Client: The target is a DUF6572 domain-containing protein from Niveibacterium umoris: GIMKNRCGIRHPDVVDLVTNGDDAFRLVLVEEQELTDDDALELQQKLNNYLGFALDGPLLERYPEASGKQACIRVDLYVQPSPFILEFLRQYAKAIDEYGVSFELSVNGRELEYPA

The starting antibody Fv is: VH: QVQLVQSGAEVKKPGSSVKVSCKASGGTSGNPMRGWVRQAPGQGLEWVGSVVLGYDKTNYARKFQGRVTITADKSSNIAYMELTSLRFEDTAVYYCARLVLSNLLSGSLNPGDFMDVWGQGTTVTVSS VL: QSALTQPPSASGSPGQSVTISCTGTYNDVKYFEAVSWYQQHAGKVPKLMIFETKRASSGVPDRFSGSKSGNTASLTVSGLQAEDEADYYCSSHNVFQKRHVFGGGTKLTVL

A model of the two together, with the target as the first chain:
Amino acid sequence: GIMKNRCGIRHPDVVDLVTNGDDAFRLVLVEEQELTDDDALELQQKLNNYLGFALDGPLLERYPEASGKQACIRVDLYVQPSPFILEFLRQYAKAIDEYGVSFELSVNGRELEYPA
Amino acid sequence: QVQLVQSGAEVKKPGSSVKVSCKASGGTSGNPMRGWVRQAPGQGLEWVGSVVLGYDKTNYARKFQGRVTITADKSSNIAYMELTSLRFEDTAVYYCARLVLSNLLSGSLNPGDFMDVWGQGTTVTVSS
Amino acid sequence: QSALTQPPSASGSPGQSVTISCTGTYNDVKYFEAVSWYQQHAGKVPKLMIFETKRASSGVPDRFSGSKSGNTASLTVSGLQAEDEADYYCSSHNVFQKRHVFGGGTKLTVL
Repeated sequence: GIMKNRCGIRHPDVVDLVTNGDDAFRLVLVEEQELTDDDALELQQKLNNYLGFALDGPLLERYPEASGKQACIRVDLYVQPSPFILEFLRQYAKAIDEYGVSFELSVNGRELEYPA
Repeated sequence: QVQLVQSGAEVKKPGSSVKVSCKASGGTSGNPMRGWVRQAPGQGLEWVGSVVLGYDKTNYARKFQGRVTITADKSSNIAYMELTSLRFEDTAVYYCARLVLSNLLSGSLNPGDFMDVWGQGTTVTVSS
Repeated sequence: QSALTQPPSASGSPGQSVTISCTGTYNDVKYFEAVSWYQQHAGKVPKLMIFETKRASSGVPDRFSGSKSGNTASLTVSGLQAEDEADYYCSSHNVFQKRHVFGGGTKLTVL
């Protein structure tokens, strides 16, 4: 059977989707279920694993075509998350900017701007 | 195991510039993060700034903004720190270090980093 | 106050425990999880001992431990030995202020 449960925060050691866009090479976290306050630690663990993947060498080893491109961590949520999760994502975006990694967020296909 | 080897000691006049190199060799060379820390004689450690090799991202301590330029050559795994308009107060040992992301434990919201490998230091003396 | 505050000195006799504090500001919701501790013997390069509250490697003796409470982190050296005599620096990475800072250092003397 198809491994439909291999995405999302319950699989913190998996990069759910990788895309090679003209503007950026994206590591995409895909979450189909609603994220509530209780999910924050698992979400944080997965996102920090994504950052380590981008910064500690594995990205270029596995995807040499990412060389020279902007690295981006992207979160695609099917369901509107709790306000606490949104605030966490805003803080995460600010934190990873220090490392030269951009951040993107969508909810149900709608791109969201995160606050400055 | 990774080692950071820095360029040799320098004696400079006030108003001049110095450029210190830091080459990573051995071990796991994939980590692109480098930091710079200085220590004046008899004083404590002071953050200067950082670079992420390959992403061309730098961050400078406010005190050094406008006088410091940190660059890197990812292909040779060398980082450089250049400090301009040198003053007597810039006399110090300048260290480079590898930055490693904190693997988060429960409760932390910050990715953070720390300096796990240090270069041997480069003494810069600013003297008339 | 935005700098990390450490006592300038600490001392103990062999076999005793010594605790060195590192106090930051209350700018944020007490996320003092990025604190690291460095040991520097006279004339030598700094060495990472503790990150967060954990020993950096198995090469760091298990008598070194870290802890935190509120906006204060602590380095404890138990079973104090002569070779522990060194300067100790805390450092933090304040993500919200986008700053790396060091404490002023603590000279640990073994009596």

Where does it sit?

Consultant: On a mostly helical face that includes Gln44, Leu51, Leu55, Phe88 and Tyr99, with acidic Asp56, Asp97 and Glu98 alongside. Antibody residues carry HC or LC for heavy or light chain, numbered sequentially along each; unlabelled residues are the target's. Every structure and binding verdict here is computed, not measured.

Client: Taking the best design so far as the parent, would HC L101K + D113E be expected to raise or lower binding?

Consultant: Lower it sharply, the prediction says. HC Leu101 lies against Leu51, Leu55 and Tyr99, while HC Asp113 hydrogen-bonds to Tyr99. The mutant has no reliable placement, perhaps because lysine brings charge into a hydrophobic patch.

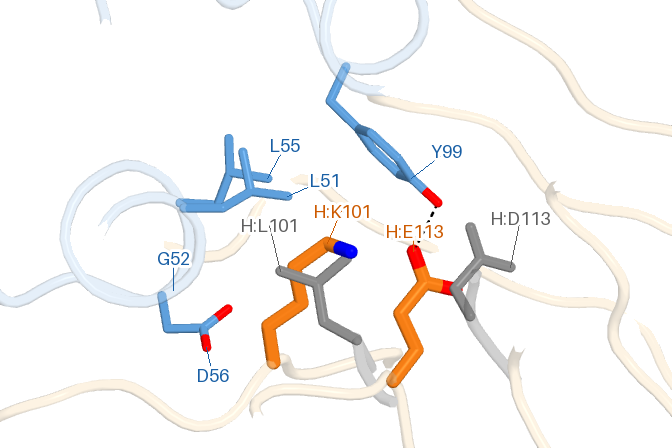
HC L101K + D113E near Leu51, Leu55 and Tyr99, with old side chains gray, new ones orange and target residues blue. These views use one predicted model apiece and draw its polar contacts as dashes; the description keeps to bonds found in a majority of the models.

Client: Does HC L109D + N110Y strengthen the predicted hold?

Consultant: No, predicted binding weakens. HC Leu109 contacts Phe88 and bonds to Gln44 through its backbone; HC Asn110 only grazes Gln44. The mutant's position is uncertain, but aspartate would be a poor partner for an aromatic ring.

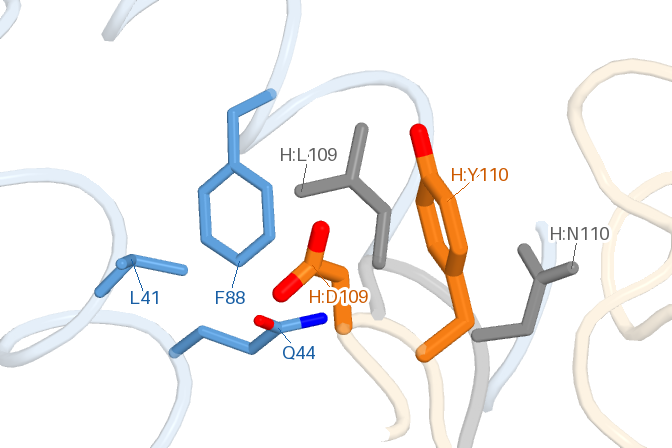
HC L109D + N110Y overlaid on the parent's pose, near Gln44 and Phe88.

Client: What happens with HC N103R + LC F96N?

Consultant: Predicted binding rises greatly, and this becomes the parent. HC Asn103 has no lasting contact, whereas arginine reaches across Gly52 to form a salt bridge with Asp56. LC Asn96 largely gives up the phenylalanine's contact with Gln91, and HC Asn31 gains bonds to the Ala54 and Leu55 backbone. The charge pair is a plausible cause, though it isn't tested alone.

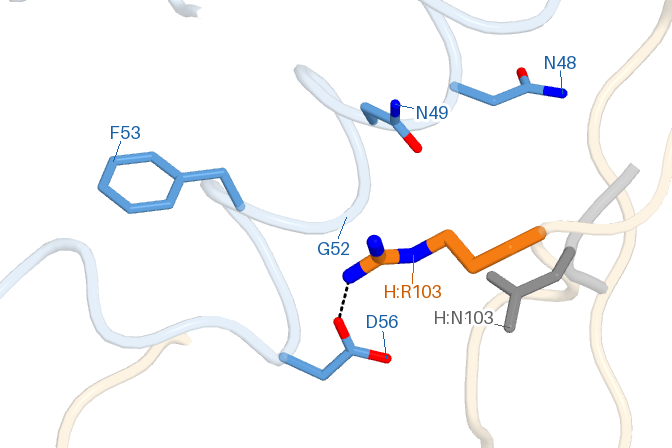
HC N103R with Gly52 and Asp56.

Client: Does HC K57N + L109T outperform that parent?

Consultant: No, it is predicted to underperform badly, with no dependable pose. Asparagine cannot reproduce HC Lys57's salt bridge to Asp97, and threonine offers less surface than HC Leu109 lays against Phe84 and Phe88. Either could matter.

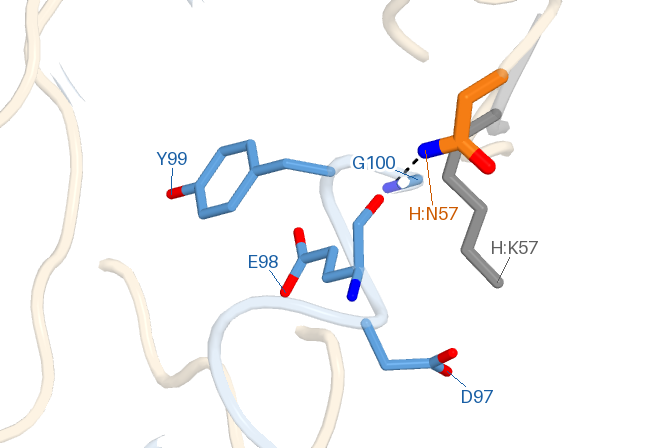
HC K57N beside Asp97, Glu98 and Tyr99.

Client: Is HC N31S + L101V worse or better?

Consultant: Worse, in the prediction. HC Ser31 loses the asparagine's bonds to the Ala54 and Leu55 backbone. HC Val101 still meets Leu51 and Tyr99, but the leucine's backbone bond to Asp56 is gone. Shorter side chains may loosen this edge of the site.

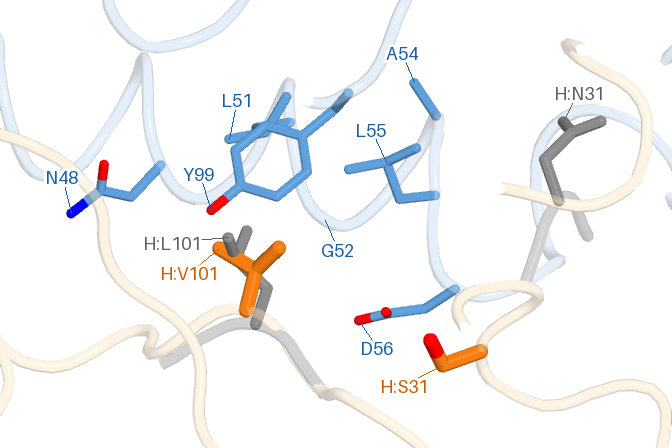
HC N31S + L101V around Leu51, Ala54, Leu55, Asp56 and Tyr99.

Client: Sort HC N31Y + S106L: stronger, weaker or no change?

Consultant: A much weaker predicted binder. HC Tyr31 leans on Asp56 instead of bonding to the target's backbone, and HC Leu106 loses the serine's backbone bond to Gln44. The added bulk apparently fails to repay the lost hydrogen bonds.

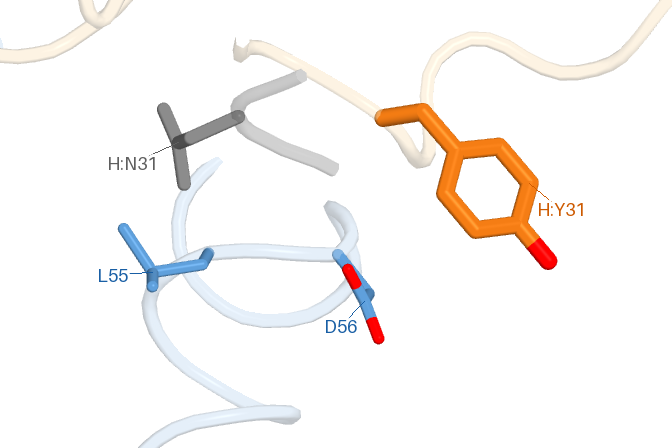
HC N31Y near Leu55 and Asp56, with the parent overlaid on the mutant's pose.

Client: Would HC L105P + L109G be predicted to raise or lower binding?

Consultant: Raise it, most likely, so both are carried forward. HC Pro105 keeps the leucine's contacts with Leu41, Gln44 and Gln45. HC Gly109 gives up close contact with Phe84 and Phe88 and a backbone bond to Gln44, while HC Arg103 gains a backbone bond to Gln45. Contacts alone hardly explain the gain; proline's rigidity and glycine's freedom may favor a better loop shape.

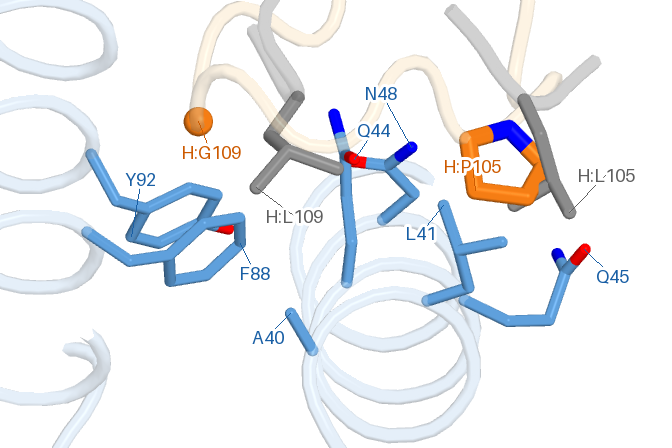
HC L105P + L109G beside Leu41, Gln44, Gln45 and Phe88.

Client: Is HC P32W + R103L expected to strengthen the hold?

Consultant: No, modelled binding gets far weaker, and no trustworthy pose emerges. Leucine cannot replace HC Arg103's salt bridge with Asp56, and tryptophan may crowd the spot where HC Pro32 just brushes Leu55.

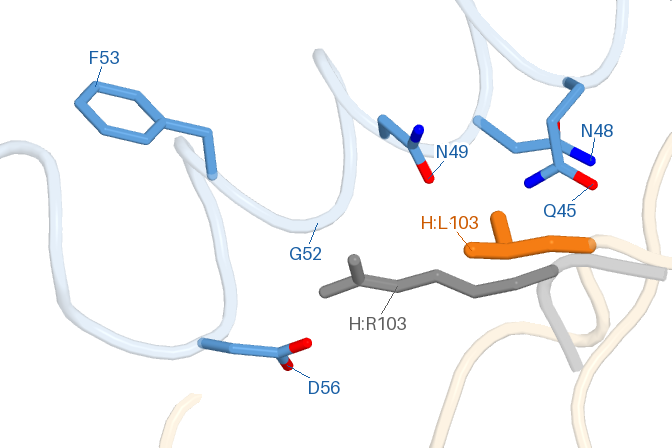
HC R103L overlaid on the parent's pose, near Gly52 and Asp56.

Client: What happens with HC M33F + G107A?

Consultant: Computed binding drops steeply. HC Met33 touches both Leu55 and Tyr99; phenylalanine keeps only Tyr99. HC Ala107 loses the glycine's backbone bond to Gln44, and the antibody shifts. That turn may have little room for a side chain.

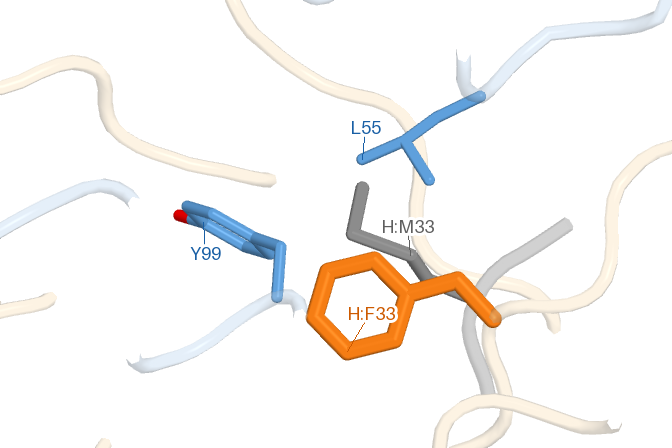
HC M33F with Leu55 and Tyr99.

Client: Does HC L101K + S108Y outperform the parent?

Consultant: No, it is expected to fall far short, with no settled placement. HC Ser108 only skims Gln44, Phe88 and Gln91, while HC Leu101 covers Leu51, Leu55 and Tyr99. Both mutants with lysine there fare badly, suggesting the patch dislikes charge, though each has a second mutation.

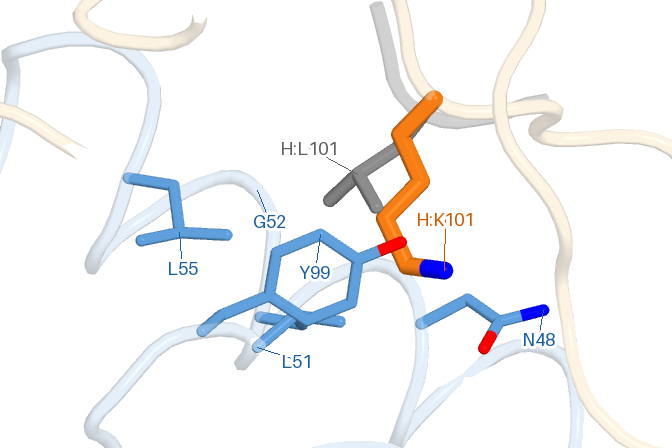
HC L101K among Leu51, Leu55 and Tyr99.

Client: Is HC V52W + S108I worse or better?

Consultant: Much worse, by prediction. HC Trp52 adds Leu55 to the valine's contact with Tyr99, but HC Met33 loses Leu55, HC Tyr55 loses Val101, and HC Asn31 loses its bond to Ala54. The large ring may displace its neighbors. HC Ile108 stays as peripheral as serine.

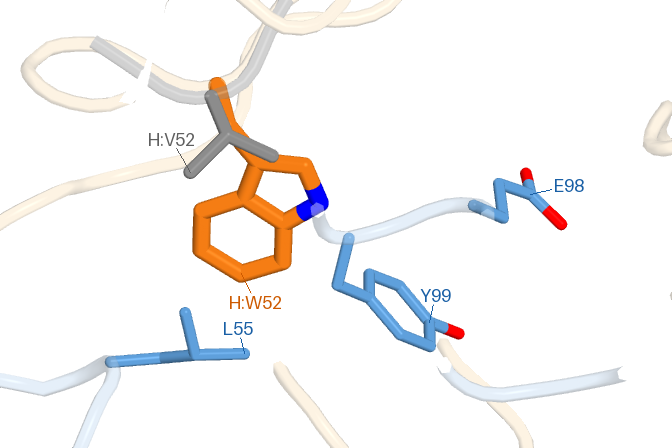
HC V52W beside Leu55 and Tyr99.

Client: Which bin for LC H93Y + K98R: stronger, weaker or unchanged?

Consultant: Weaker, as modelled. LC Tyr93 touches Glu98 without the histidine's hydrogen bond, and LC Arg98 pairs with Glu98 where lysine pairs with Asp97. HC Asn59 gains a bond to Glu98, yet keeping the positive charge seems insufficient; its placement may matter too.

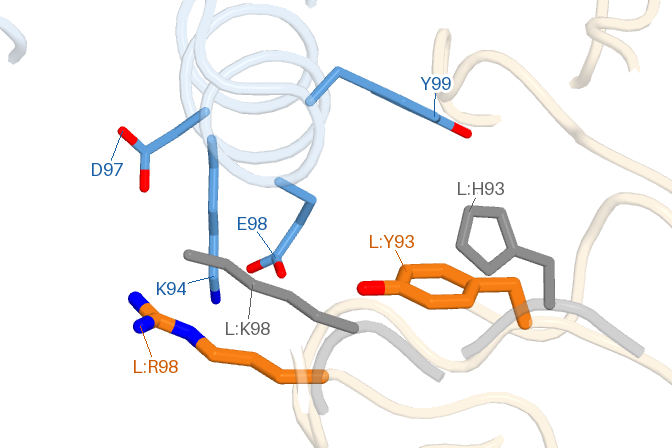
LC H93Y + K98R with Asp97 and Glu98.

Client: Would HC R103T + LC K98S be expected to raise or lower binding?

Consultant: Lower it greatly, most likely. The salt bridges to Asp56 and Asp97 both disappear. The antibody moves, HC Thr103 ends up at Gln44 and Phe88, and LC Ser98 finds no steady partner. Those charge pairs may help fix the orientation.

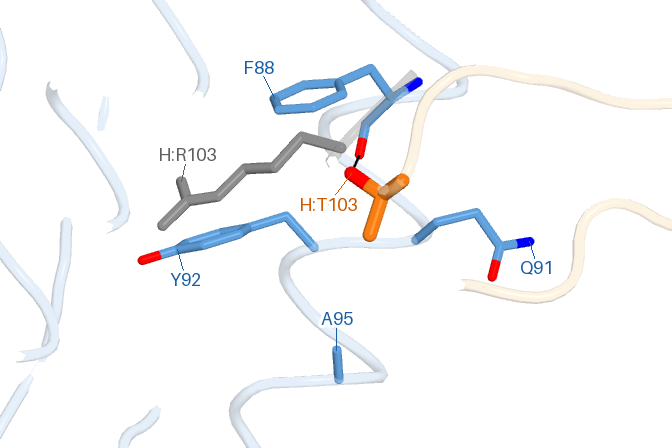
HC R103T near Phe88, Gln91 and Tyr92, with the parent overlaid on the mutant's pose.

Client: Does HC Y55D + G107M strengthen the modelled hold?

Consultant: No, predicted binding is far weaker. HC Tyr55 bonds to the Ala54 backbone and rests on Leu55, Ala71 and Val101; aspartate, short and charged, merely grazes Gly100. HC Met107, like alanine earlier, loses the backbone bond to Gln44.

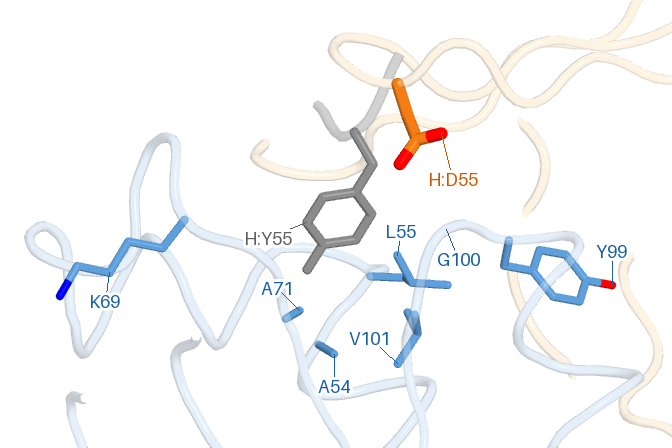
HC Y55D near Ala54, Leu55, Ala71 and Val101.

Client: What happens with HC G30D + G112K?

Consultant: Binding is expected to stay put, and the parent is kept. Before and after, HC position 30 only brushes the Leu55 to Gly57 stretch, and HC position 112 only brushes Tyr99. Neither charge finds a partner. HC Asn31 loses its bonds to the target's backbone, perhaps offset by new proline contacts nearby.

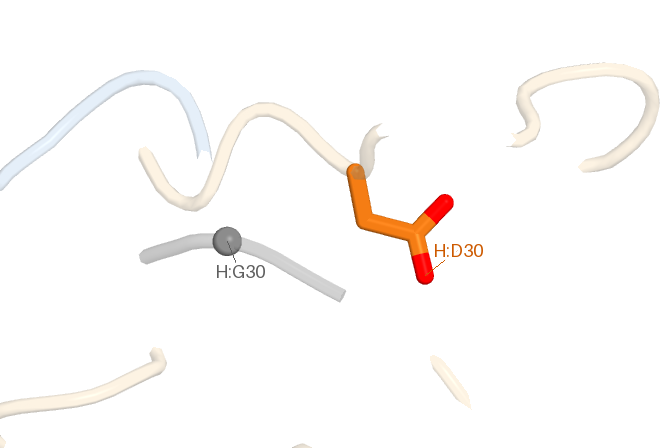
HC G30D, with the parent overlaid on the mutant's pose and no target residue close enough to draw.

Client: Does HC P111V + LC V95S outperform the parent?

Consultant: Yes, it is predicted to, and it becomes the parent. HC Pro111 rests on Leu51, whereas valine also reaches Tyr92, Ala95 and Tyr99, plausibly filling that hydrophobic patch better. LC Ser95 keeps the contact with Ala95. LC Asn96 gains a hydrogen bond to Gln91, and HC Arg103 a backbone bond to Asn48, so the credit is hard to divide.

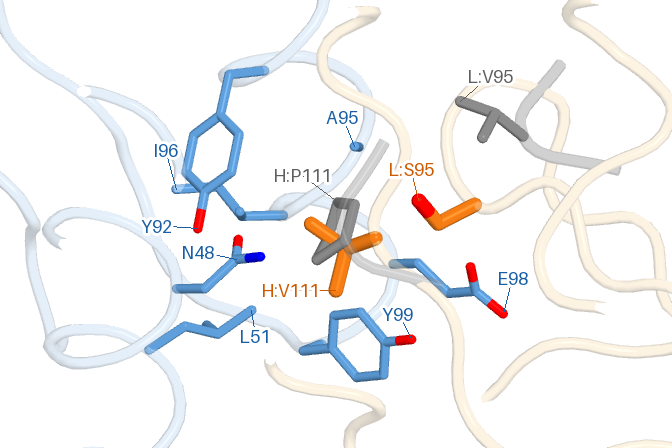
HC P111V + LC V95S around Leu51, Tyr92, Ala95 and Tyr99.

Client: Is HC G109L + D113W worse or better?

Consultant: Far worse, in the model, with no credible pose. Tryptophan replaces HC Asp113, which hydrogen-bonds to Tyr99 despite like-charged Glu98 nearby. Leucine returns where HC Gly109 skims Phe88 and Tyr92. Earlier parents accommodate that leucine, so I suspect the tryptophan, though the loop has changed since.

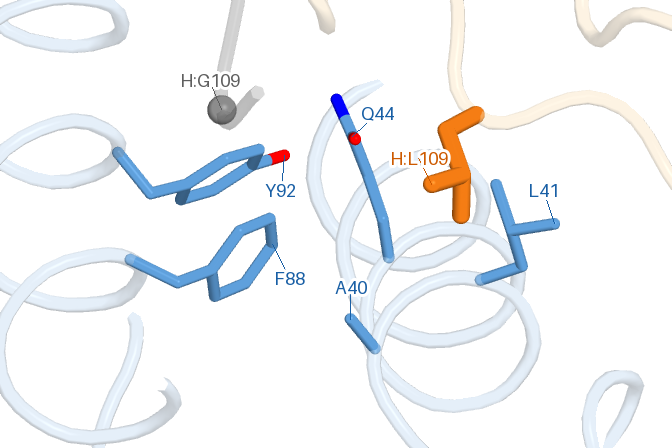
HC G109L overlaid on the parent's pose, near Gln44, Phe88 and Tyr92.

Client: Which design comes out best?

Consultant: The one with HC N103R + L105P + L109G + P111V and LC V95S + F96N. It has a confidently modelled interface and far stronger predicted binding than the start: VH: QVQLVQSGAEVKKPGSSVKVSCKASGGTSGNPMRGWVRQAPGQGLEWVGSVVLGYDKTNYARKFQGRVTITADKSSNIAYMELTSLRFEDTAVYYCARLVLSRLPSGSGNVGDFMDVWGQGTTVTVSS VL: QSALTQPPSASGSPGQSVTISCTGTYNDVKYFEAVSWYQQHAGKVPKLMIFETKRASSGVPDRFSGSKSGNTASLTVSGLQAEDEADYYCSSHNSNQKRHVFGGGTKLTVL

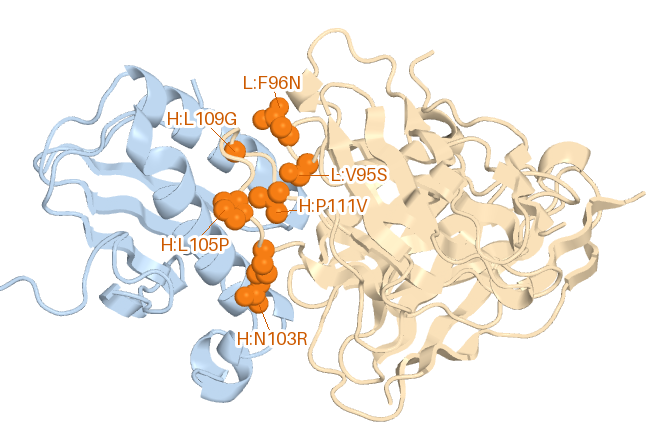
The final complex, target pale blue and antibody pale orange, with side chains that differ from the start as orange spheres.

Client: So what does this target want?

Consultant: The predictions favor a hydrophobic center flanked by positive charges, though paired mutations leave each residue's share uncertain. Over Leu51, Leu55 and Tyr99, they favor moderate nonpolar side chains: HC Met33, Val52, Leu101 and Val111. HC Tyr55 adds a ring and a hydrogen bond at the edge. HC Arg103 meets Asp56, while HC Lys57 and LC Lys98 meet Asp97.

Polar partners complete the fit: LC His93 for Glu98, LC Asn96 for Gln91 and HC Asp113 for Tyr99. Along Gln44, the favored loop has HC Pro105 and small HC Ser106, Gly107 and Gly109, and makes its hydrogen bonds mainly through the backbone.

The predictions argue against charge at HC position 101, larger rings in the center, any side chain at HC position 107, and giving up the salt bridges or HC Tyr55.